The target, a DUF7768 domain-containing protein from Gammaproteobacteria: MQTKLIYVAGPYRGVTQEAIKLNIAVAKQVGKLVAQKGWMPVIPHLNTCEFELIAPELKDEFWLEGTMELMRRCWAVVLCPGWQNSSGTLAEIKEAKRLNLTVYETEHHVPKLEALWS

The starting design, a 70-residue minibinder: QSFFSVNFAEVDELIRRAMENFYRWLAEGGKSAPLGGAAGSDDPADPRHPEKALNTILANRRFFERLRRQ

Computed backbone of the complex, before any changes:
């Protein structure tokens, strides 16, 4: 019955605002799908959305380090489509593997949380 | 069944605009800073590299096409 977090990792940056919005929409849907399986999704795309407009004085490194720390505190990671094309996501996968966090390549692979209860 | 009222009409329009604006950006040489975005990148691992940018949009389109069929 304990709440468990799953980090939603995927592309954020894009060459146009529409590409960025599309990446956010995908991450939102992946988060929804894992929430339907009982996990609390941690979705950095929604957490820090538009902060480059609100707080432009903070460098990308600040946000990347902060979201990396969010991931370290999660039980597992789930990847959004297009993760292979994202250096930020690839760096997160590398760190997740270093910490022995489970990395699900697609939301289909995420088990229902209740199936893990013993 | 419903996936929290996914509005496919809005998603289809977002995908269409993302593709349209990607090809517009590419036709301008891929070096301009399009609306709200950064200039492209020559780093093949950067999602703003032209091939990476396109492949990400296409992967996202396939994701929503899969959801629609459910």
């Amino acid at each position: 019955m304990q709440t468990k977090l799953i980090y939603v990792a995927g592309p954020y940056r894009g060459v146009t605002q529409e590409a960025i919005k599309l990446n956010i929409a995908v991450a939102k849907q992946v988060g929804k799908l894992v929430a339907q399986k009982g996990w609390m999704p941690v979705i950095p795309h929604l957490n820090t959305c538009e902060f480059e407009l609100i707080a432009p004085e903070l460098k990308d490194e600040f946000w990347l380090e902060g979201t990396m720390e969010l991931m370290r505190r999660c039980w597992a990671v789930v990847l959004c489509p297009g993760w292979q094309n994202s250096s930020g996501t690839l760096a997160e996968i590398k760190e997740a593997k270093r910490l022995n966090l489970t990395v699900y390549e697609t939301e289909h692979h995420v088990p229902k949380l209740e199936a893990l209860w013993s | 069944q419903s996936f929290f009222s996914v509005n496919f009409a809005e998603v289809d329009e977002l995908i269409r605009r993302a593709m349209e604006n990607f090809y517009r950006w590419l036709a301008e040489g891929g070096k301009s800073a399009p609306l709200g975005g950064a200039a492209g990148s020559d780093d093949p691992a950067d999602p703003r590299h032209p091939e990476k940018a396109l492949n990400t949009i296409l992967a996202n389109r396939r994701f929503f096409e899969r959801l629609r069929r459910q």

The site centered on a target helix carrying Glu18, Leu22, Asn23, Val26 and Gln29, with target loops around Val15 and Pro81 nearby. The binder laid its first helix against target Glu18 and Leu22 and its second across target Val26 and Pro81, while the long loop between them passed target Arg13 and Val15. All structures here were modeled, so every effect on binding is a prediction and not a measurement. Each round mutated the incumbent, the best design up to that point, and was compared with it.

## Round 1: F3Y and L14Y

F3Y with L14Y was predicted to impair binding. Binder position 3, in a loop, had no steady target contact with either side chain. In the first helix, binder Leu14 had rested against target Glu18, Lys21 and Leu22, whereas tyrosine kept only Lys21. The flat aromatic ring may have fitted there less well than branched leucine.

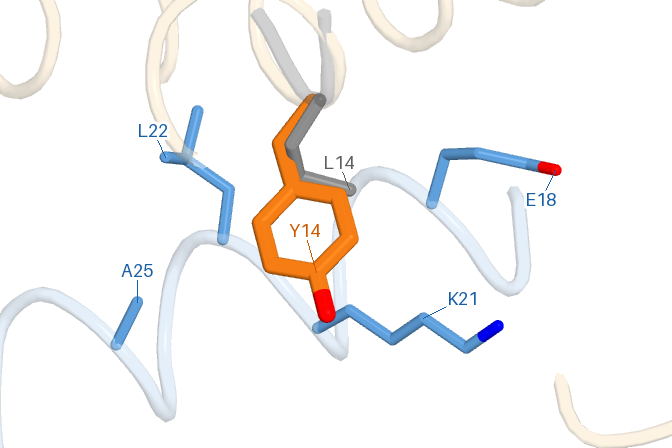
L14Y beside target Glu18, Lys21 and Leu22, with the old side chain gray, the new one orange and target residues blue. Dashes in these pictures mark polar contacts in a single prediction; a bond that most other predictions lack is treated as absent in the text.

## Round 2: I15T and N60Q

With I15T and N60Q, predicted binding was essentially unchanged, and neither was kept. Binder Thr15 only grazed target Leu22, which isoleucine had packed against. In the second helix, binder Gln60 preserved the contacts with target Leu22 and Val26 and the hydrogen bond to Asn23, plausibly because it retained an amide. The binder loop also gained contact with target Gln17.

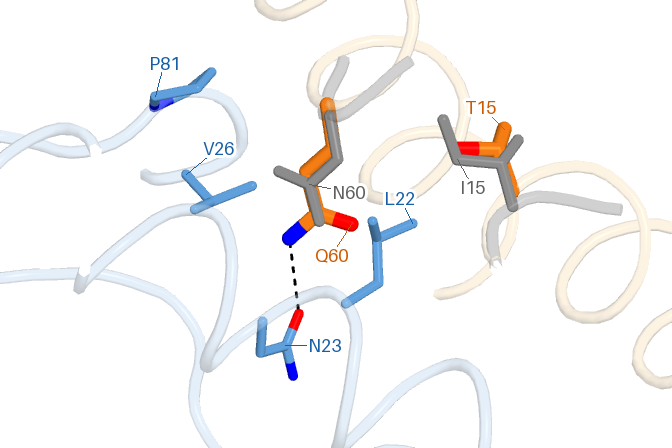
N60Q and I15T with target Leu22, Asn23, Val26 and Pro81.

## Round 3: L14F and A59P

Computed binding went down sharply with L14F and A59P. Binder Leu14 had lain against the central target helix and binder Ala59 against target Pro81, but the variant could not be placed reliably. Proline lacks a backbone amide hydrogen and may have disrupted the second helix, although the aromatic ring at position 14 could also have contributed.

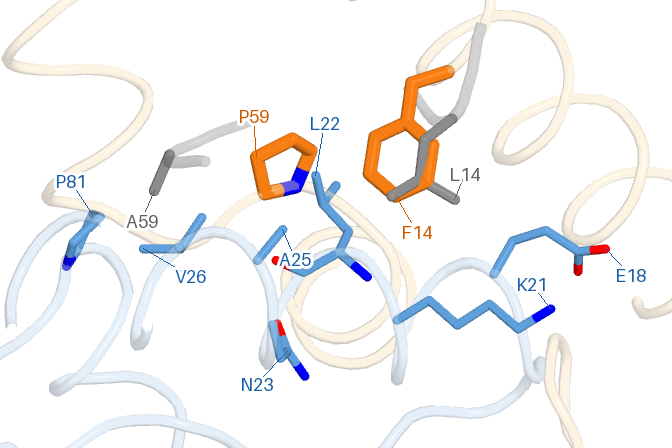
L14F and A59P laid onto the earlier design's pose, near target Glu18, Leu22 and Pro81.

## Round 4: F22Y and A59S

F22Y and A59S left predicted binding about the same, so the starting design remained the incumbent. Each mutation added a hydroxyl without altering the contacts. Binder residue 22 still skimmed target Val15 and Thr16, and binder Ser59 met target Pro81 as alanine had. Serine was apparently small enough for that space.

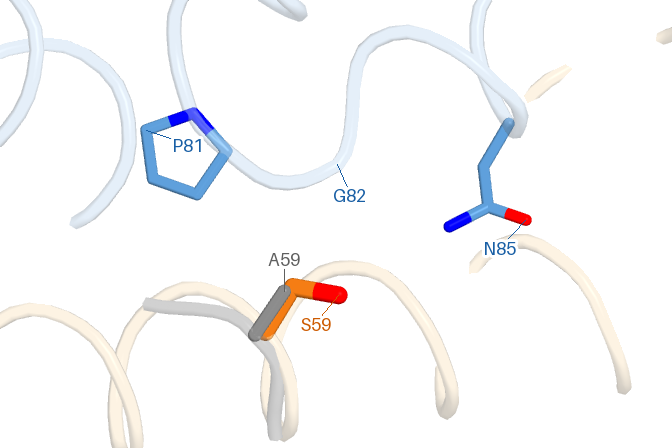
A59S next to target Pro81, Gly82 and Asn85.

## Round 5: P34V and I57F

The pair P34V and I57F was predicted to diminish binding. Binder Pro34 had packed against target Thr16, a contact that valine failed to hold. Binder Phe57 reached target Leu22 more fully than isoleucine had. That added contact may not have compensated for losing a proline that both touched the target and constrained the loop.

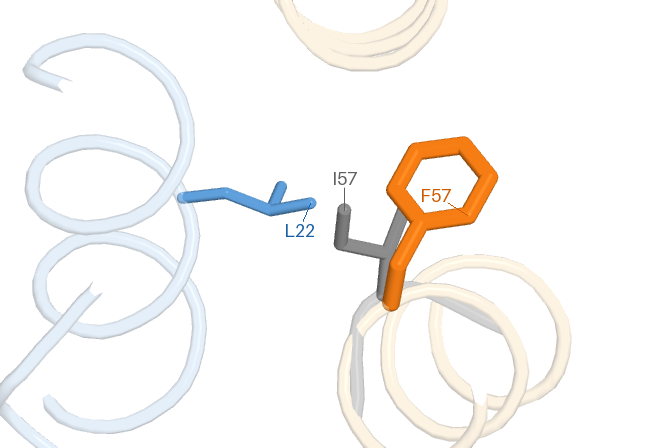
I57F beside target Leu22.

## Round 6: I57W and F64L

Predicted binding was greatly reduced by I57W with F64L. No dependable pose emerged, so the new contacts could not be read. Binder Phe64 had covered target Leu22, Ala25, Val26 and Gln29, while binder Ile57 had only brushed Leu22. Less coverage from leucine, crowding from tryptophan, or both could have unseated the second helix.

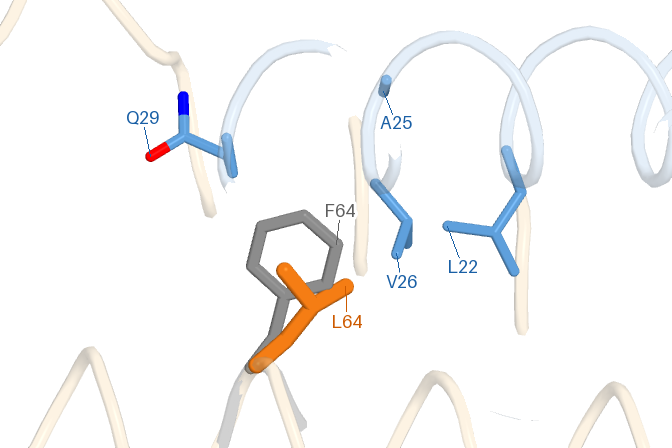
F64L with target Leu22, Ala25, Val26 and Gln29.

## Round 7: I15Y and R66I

I15Y and R66I sent computed binding steeply down. Binder Arg66 had formed a salt bridge with target Glu107 and a hydrogen bond with target His108. Isoleucine, whose side chain can make neither, had no lasting contact. Binder Tyr15 also lost most of the packing against target Leu22. Similar loosening was tolerated in round 2, which pointed toward the missing arginine without clearing the bulky tyrosine.

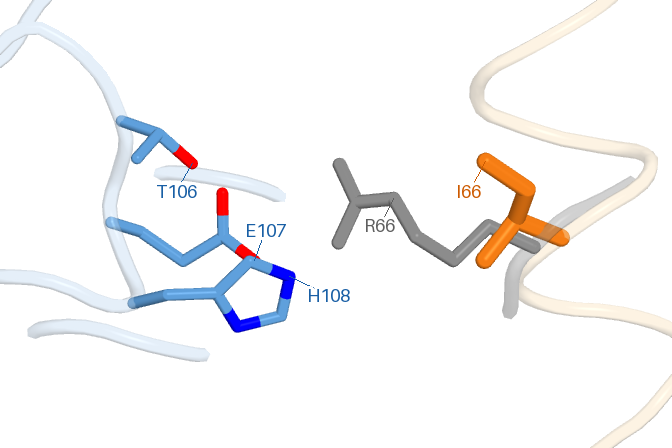
R66I near target Thr106, Glu107 and His108.

## Round 8: F22N and A53G

Together, F22N and A53G were predicted to impair binding. Glycine removed the methyl group that binder Ala53 had set against target Val15, and binder Asn22 scarcely reached that valine. The pose moved, and binder Arg48 left target Arg13 and Val15. Thinner nonpolar cover over the valine, or a helix loosened by glycine, could explain the decline.

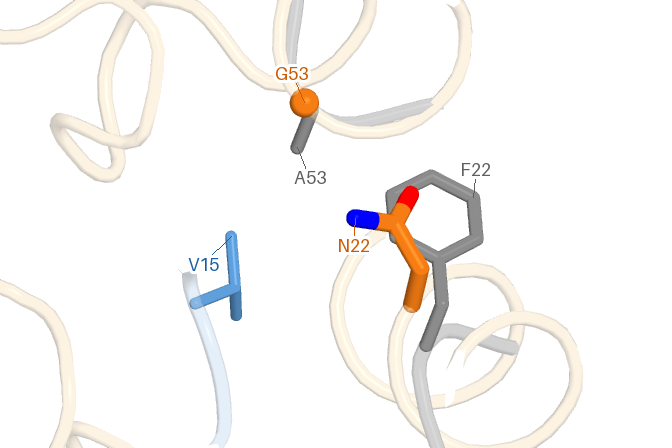
F22N and A53G around target Val15.

## Round 9: F3Y and F63V

F3Y with F63V was predicted to diminish binding severely. Binder Phe63 had spanned target Val26, Gln29, Val30 and Pro81, but valine reached only Val26 and Pro81. Binder Tyr3 again made no stable contact. The likelier cause was therefore the loss of a large ring bridging the target's helix and neighboring loop, though F63V was not tested alone.

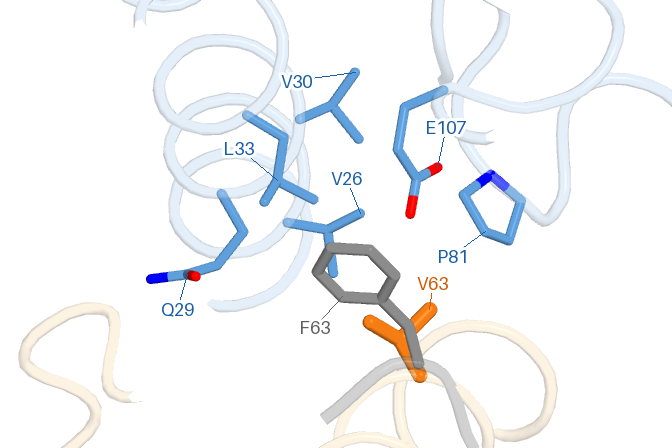
F63V among target Val26, Gln29, Val30 and Pro81.

## Round 10: R17H and R48W

Predicted binding held roughly steady with R17H and R48W, which were not carried forward. Binder Trp48 kept the contact with target Val15 while removing a positive charge near target Arg13, and binder His17 settled against target Glu18. The pose shifted, bringing binder Leu35 onto target Gly14, Val15 and Thr16. These favorable-looking contacts did not explain the flat result.

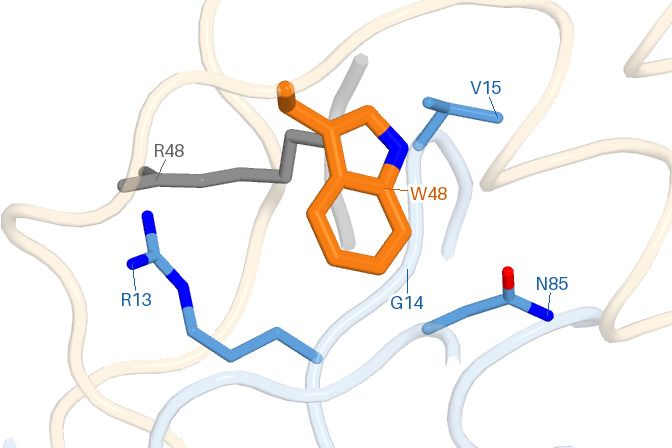
R48W near target Arg13, Gly14, Val15 and Asn85.

## Round 11: F22W and F64A

Computed binding went down with F22W and F64A. Neither new residue held a steady contact, so the broad packing of binder Phe64 on the target helix was gone. In the altered pose, binder Phe4 moved onto target Ala25 and Gln29 and binder Val11 onto target Leu22, while binder Leu14 and Ile15 lost contacts. The rearrangement seemed to replace the missing ring only in part.

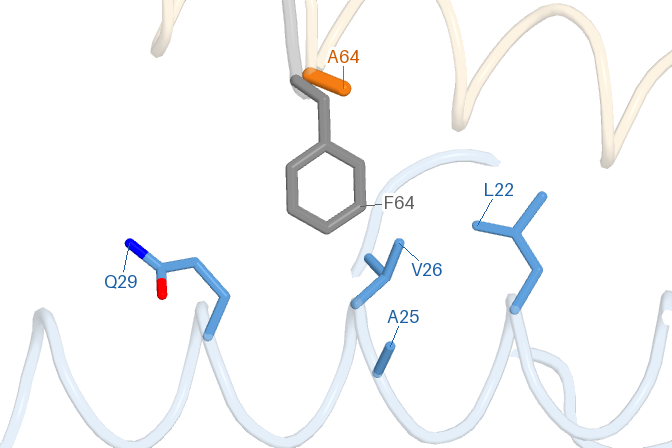
F64A opposite target Leu22, Ala25, Val26 and Gln29.

## Round 12: G37P and A38P

G37P and A38P were predicted to improve binding, and this variant became the incumbent. Both loop prolines only brushed target Arg13, but the pose changed. Binder Ala45 now packed against target Arg13 and Gly14, and binder Arg48 left target Val15 and the like-charged Arg13. The prolines may have stiffened the loop into a useful shape. Charge relief alone seemed insufficient, since it had brought no net gain in round 10.

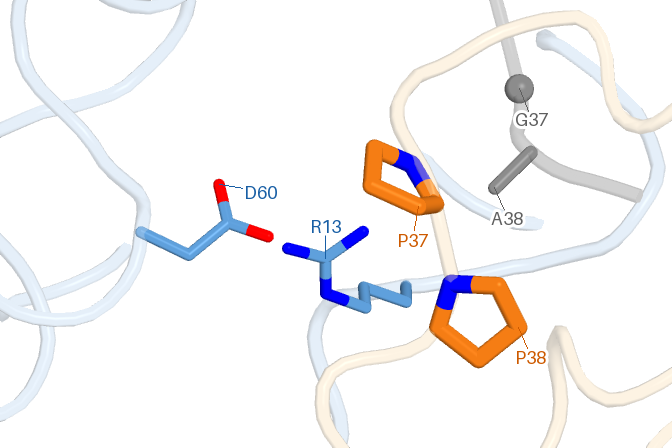
G37P and A38P near target Arg13 and Asp60, with the old binder laid onto the new pose.

## Round 13: W25R and L35F

Adding W25R and L35F to the new incumbent reduced predicted binding. Binder Leu35 had packed against target Ile20, whereas phenylalanine made only glancing contacts in that region. Binder Arg25 kept the tryptophan's contact with target Val15 and added Thr16, but brought a charge beside a nonpolar side chain. Either mutation may have spoiled the hydrophobic fit.

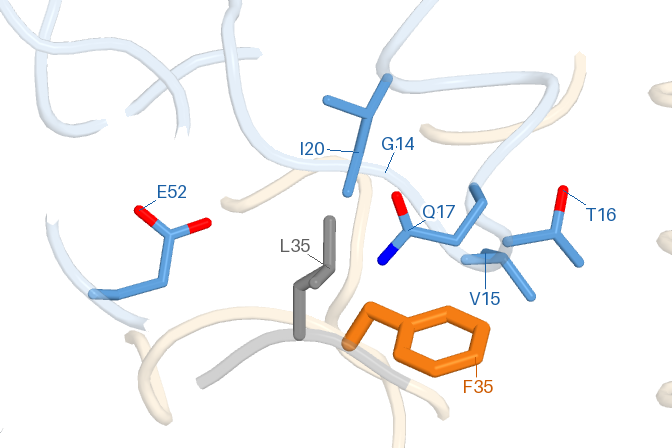
L35F beside target Val15, Thr16, Gln17 and Ile20.

## Round 14: S41V and A45Y

S41V plus A45Y was predicted to impair binding. The backbone hydrogen bond between binder Ser41 and target Ser87 disappeared. Binder Tyr45 kept target Arg13 and Gly14 and extended to Val15, but binder Ala53 lost that same valine. The larger side chain may simply have traded one contact for another while the loop lost an anchor.

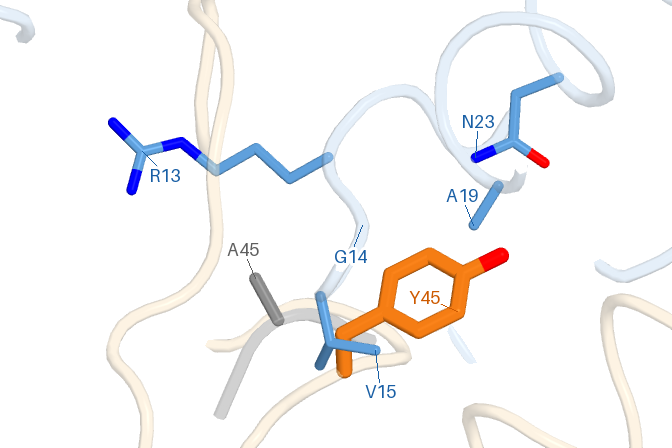
A45Y with target Arg13, Gly14 and Val15.

## Round 15: P38Y and A45T

With P38Y and A45T, computed binding fell. Binder Tyr38 packed against target Val15, Gln17 and Ile20 and hydrogen-bonded to Gln17. However, the pose shifted, binder residue 45 left target Arg13 and Gly14, and binder Arg48 returned to target Val15. The loop arrangement from round 12 appeared to be worth more than the new tyrosine contacts.

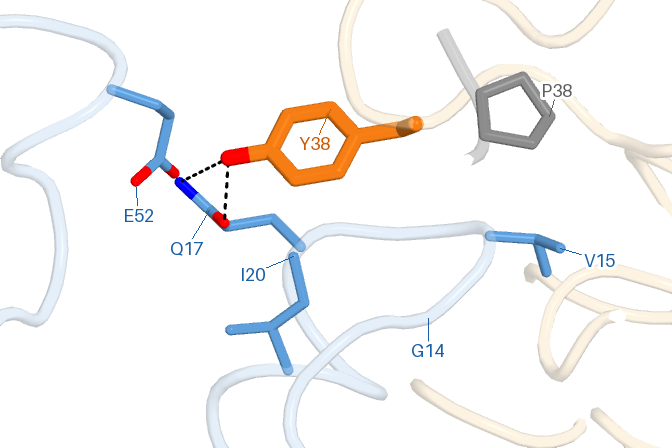
P38Y near target Val15, Gln17 and Ile20, with the old binder laid onto the new pose.

## Round 16: V6L and N60M

V6L and N60M made little difference to predicted binding, and the incumbent stayed. Binder Met60 gave up the hydrogen bond to target Asn23 but packed against it, Pro11 and Pro81, while retaining Leu22 and Val26. Binder Leu6 met target Gln29 more fully, and binder Thr56 gained a hydrogen bond to target Asn85. These additions may have balanced the lost bond.

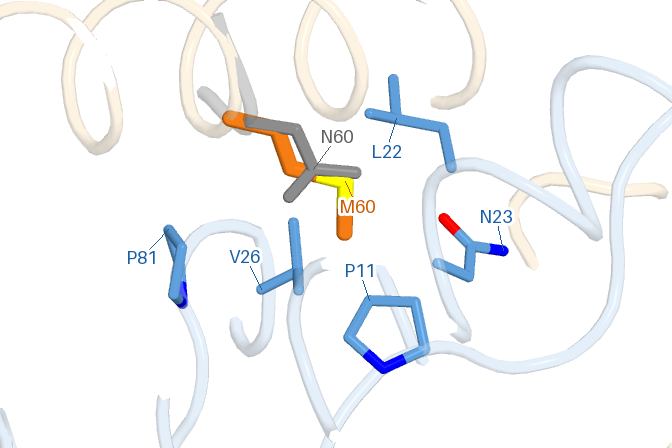
N60M among target Pro11, Leu22, Asn23, Val26 and Pro81.

## Round 17: P38D and N60Y

Predicted binding was reduced by P38D with N60Y. Binder Asp38 formed a salt bridge with target Arg13, and binder Tyr60 still hydrogen-bonded to target Asn23 while reaching Pro81. Yet the pose moved, and binder Ala45 came off target Arg13 and Gly14. As in round 15, replacing binder Pro38 may have undone the loop's shape, though the bulk of tyrosine could also have mattered.

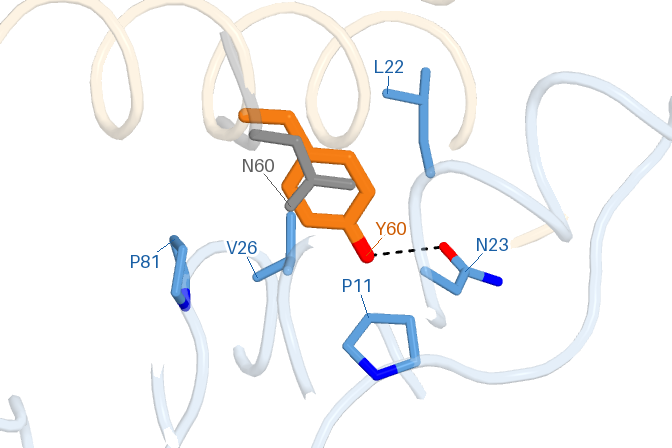
N60Y among target Pro11, Leu22, Asn23, Val26 and Pro81.

## Round 18: N21A and A39G

N21A and A39G were predicted to boost binding, and both were kept. Binder Ala21 retained target Thr16 and exchanged a hydrogen bond to Glu18 for packing, while binder Gly39 only grazed target Leu64. Elsewhere, binder Thr56 hydrogen-bonded to target Asn85 and binder Phe63 and Leu67 reached target Leu33, although binder Leu14 left target Glu18 and binder Ala53 left target Val15. Alanine may have steadied the first helix, or glycine eased the loop, but the effects were not separated.

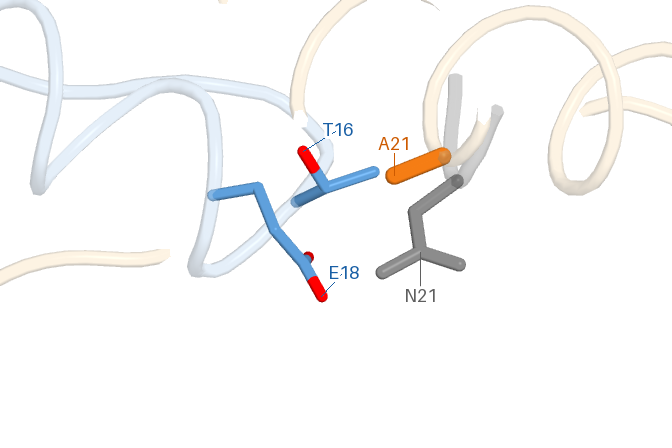
N21A beside target Thr16 and Glu18.

## The final design and what the target favored

The best design overall came from round 18 and carried N21A, G37P, A38P and A39G: QSFFSVNFAEVDELIRRAMEAFYRWLAEGGKSAPLGPPGGSDDPADPRHPEKALNTILANRRFFERLRRQ

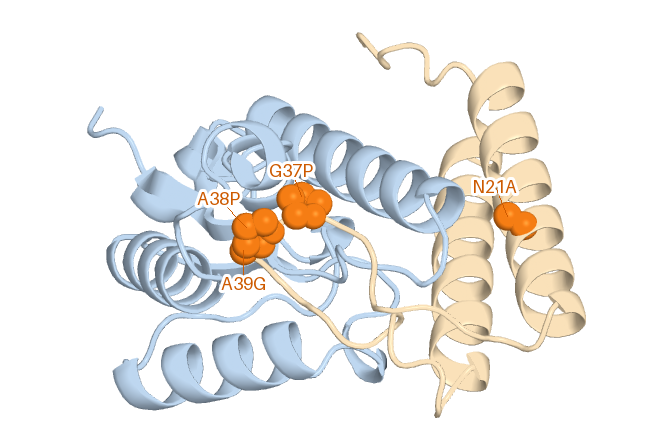
The whole final complex, with the target pale blue, the binder pale orange and side chains that differ from the start as orange spheres.

Predicted binding was improved over the start, and the interface was modeled with confidence. In this complex, binder Pro37 lay against target Tyr12 and Glu52 and made a backbone hydrogen bond to Arg13, while binder Pro38 rested on target Asp60 and Trp63. Because mutations always came in pairs, the preferences at individual positions remain inferences.

On the binder's second helix, the predictions favored large aromatic side chains at Phe63 and Phe64 over target Val26 and Gln29, and positively charged Arg66 opposite target Glu107. Binder position 60 accepted asparagine, glutamine or methionine beside target Asn23, and position 59 accepted alanine or serine against target Pro81. On the first helix, they favored aliphatic Leu14 and Ile15 near target Leu22, small Ala21 by target Thr16 and Glu18, and Trp25 over target Val15. In the binder loop, they favored Pro37 and Pro38 followed by Gly39, with compact Ala45 against target Arg13 and Gly14.

The predictions argued against shrinking the binder's Phe63 or Phe64, removing the charge at 66, putting aromatic rings at 14, 15, 57 or 60, or placing proline or glycine within the second helix. They also disfavored trading the loop's shape for a new hydrogen bond or salt bridge, since an attractive local contact could come with a poorer fit overall.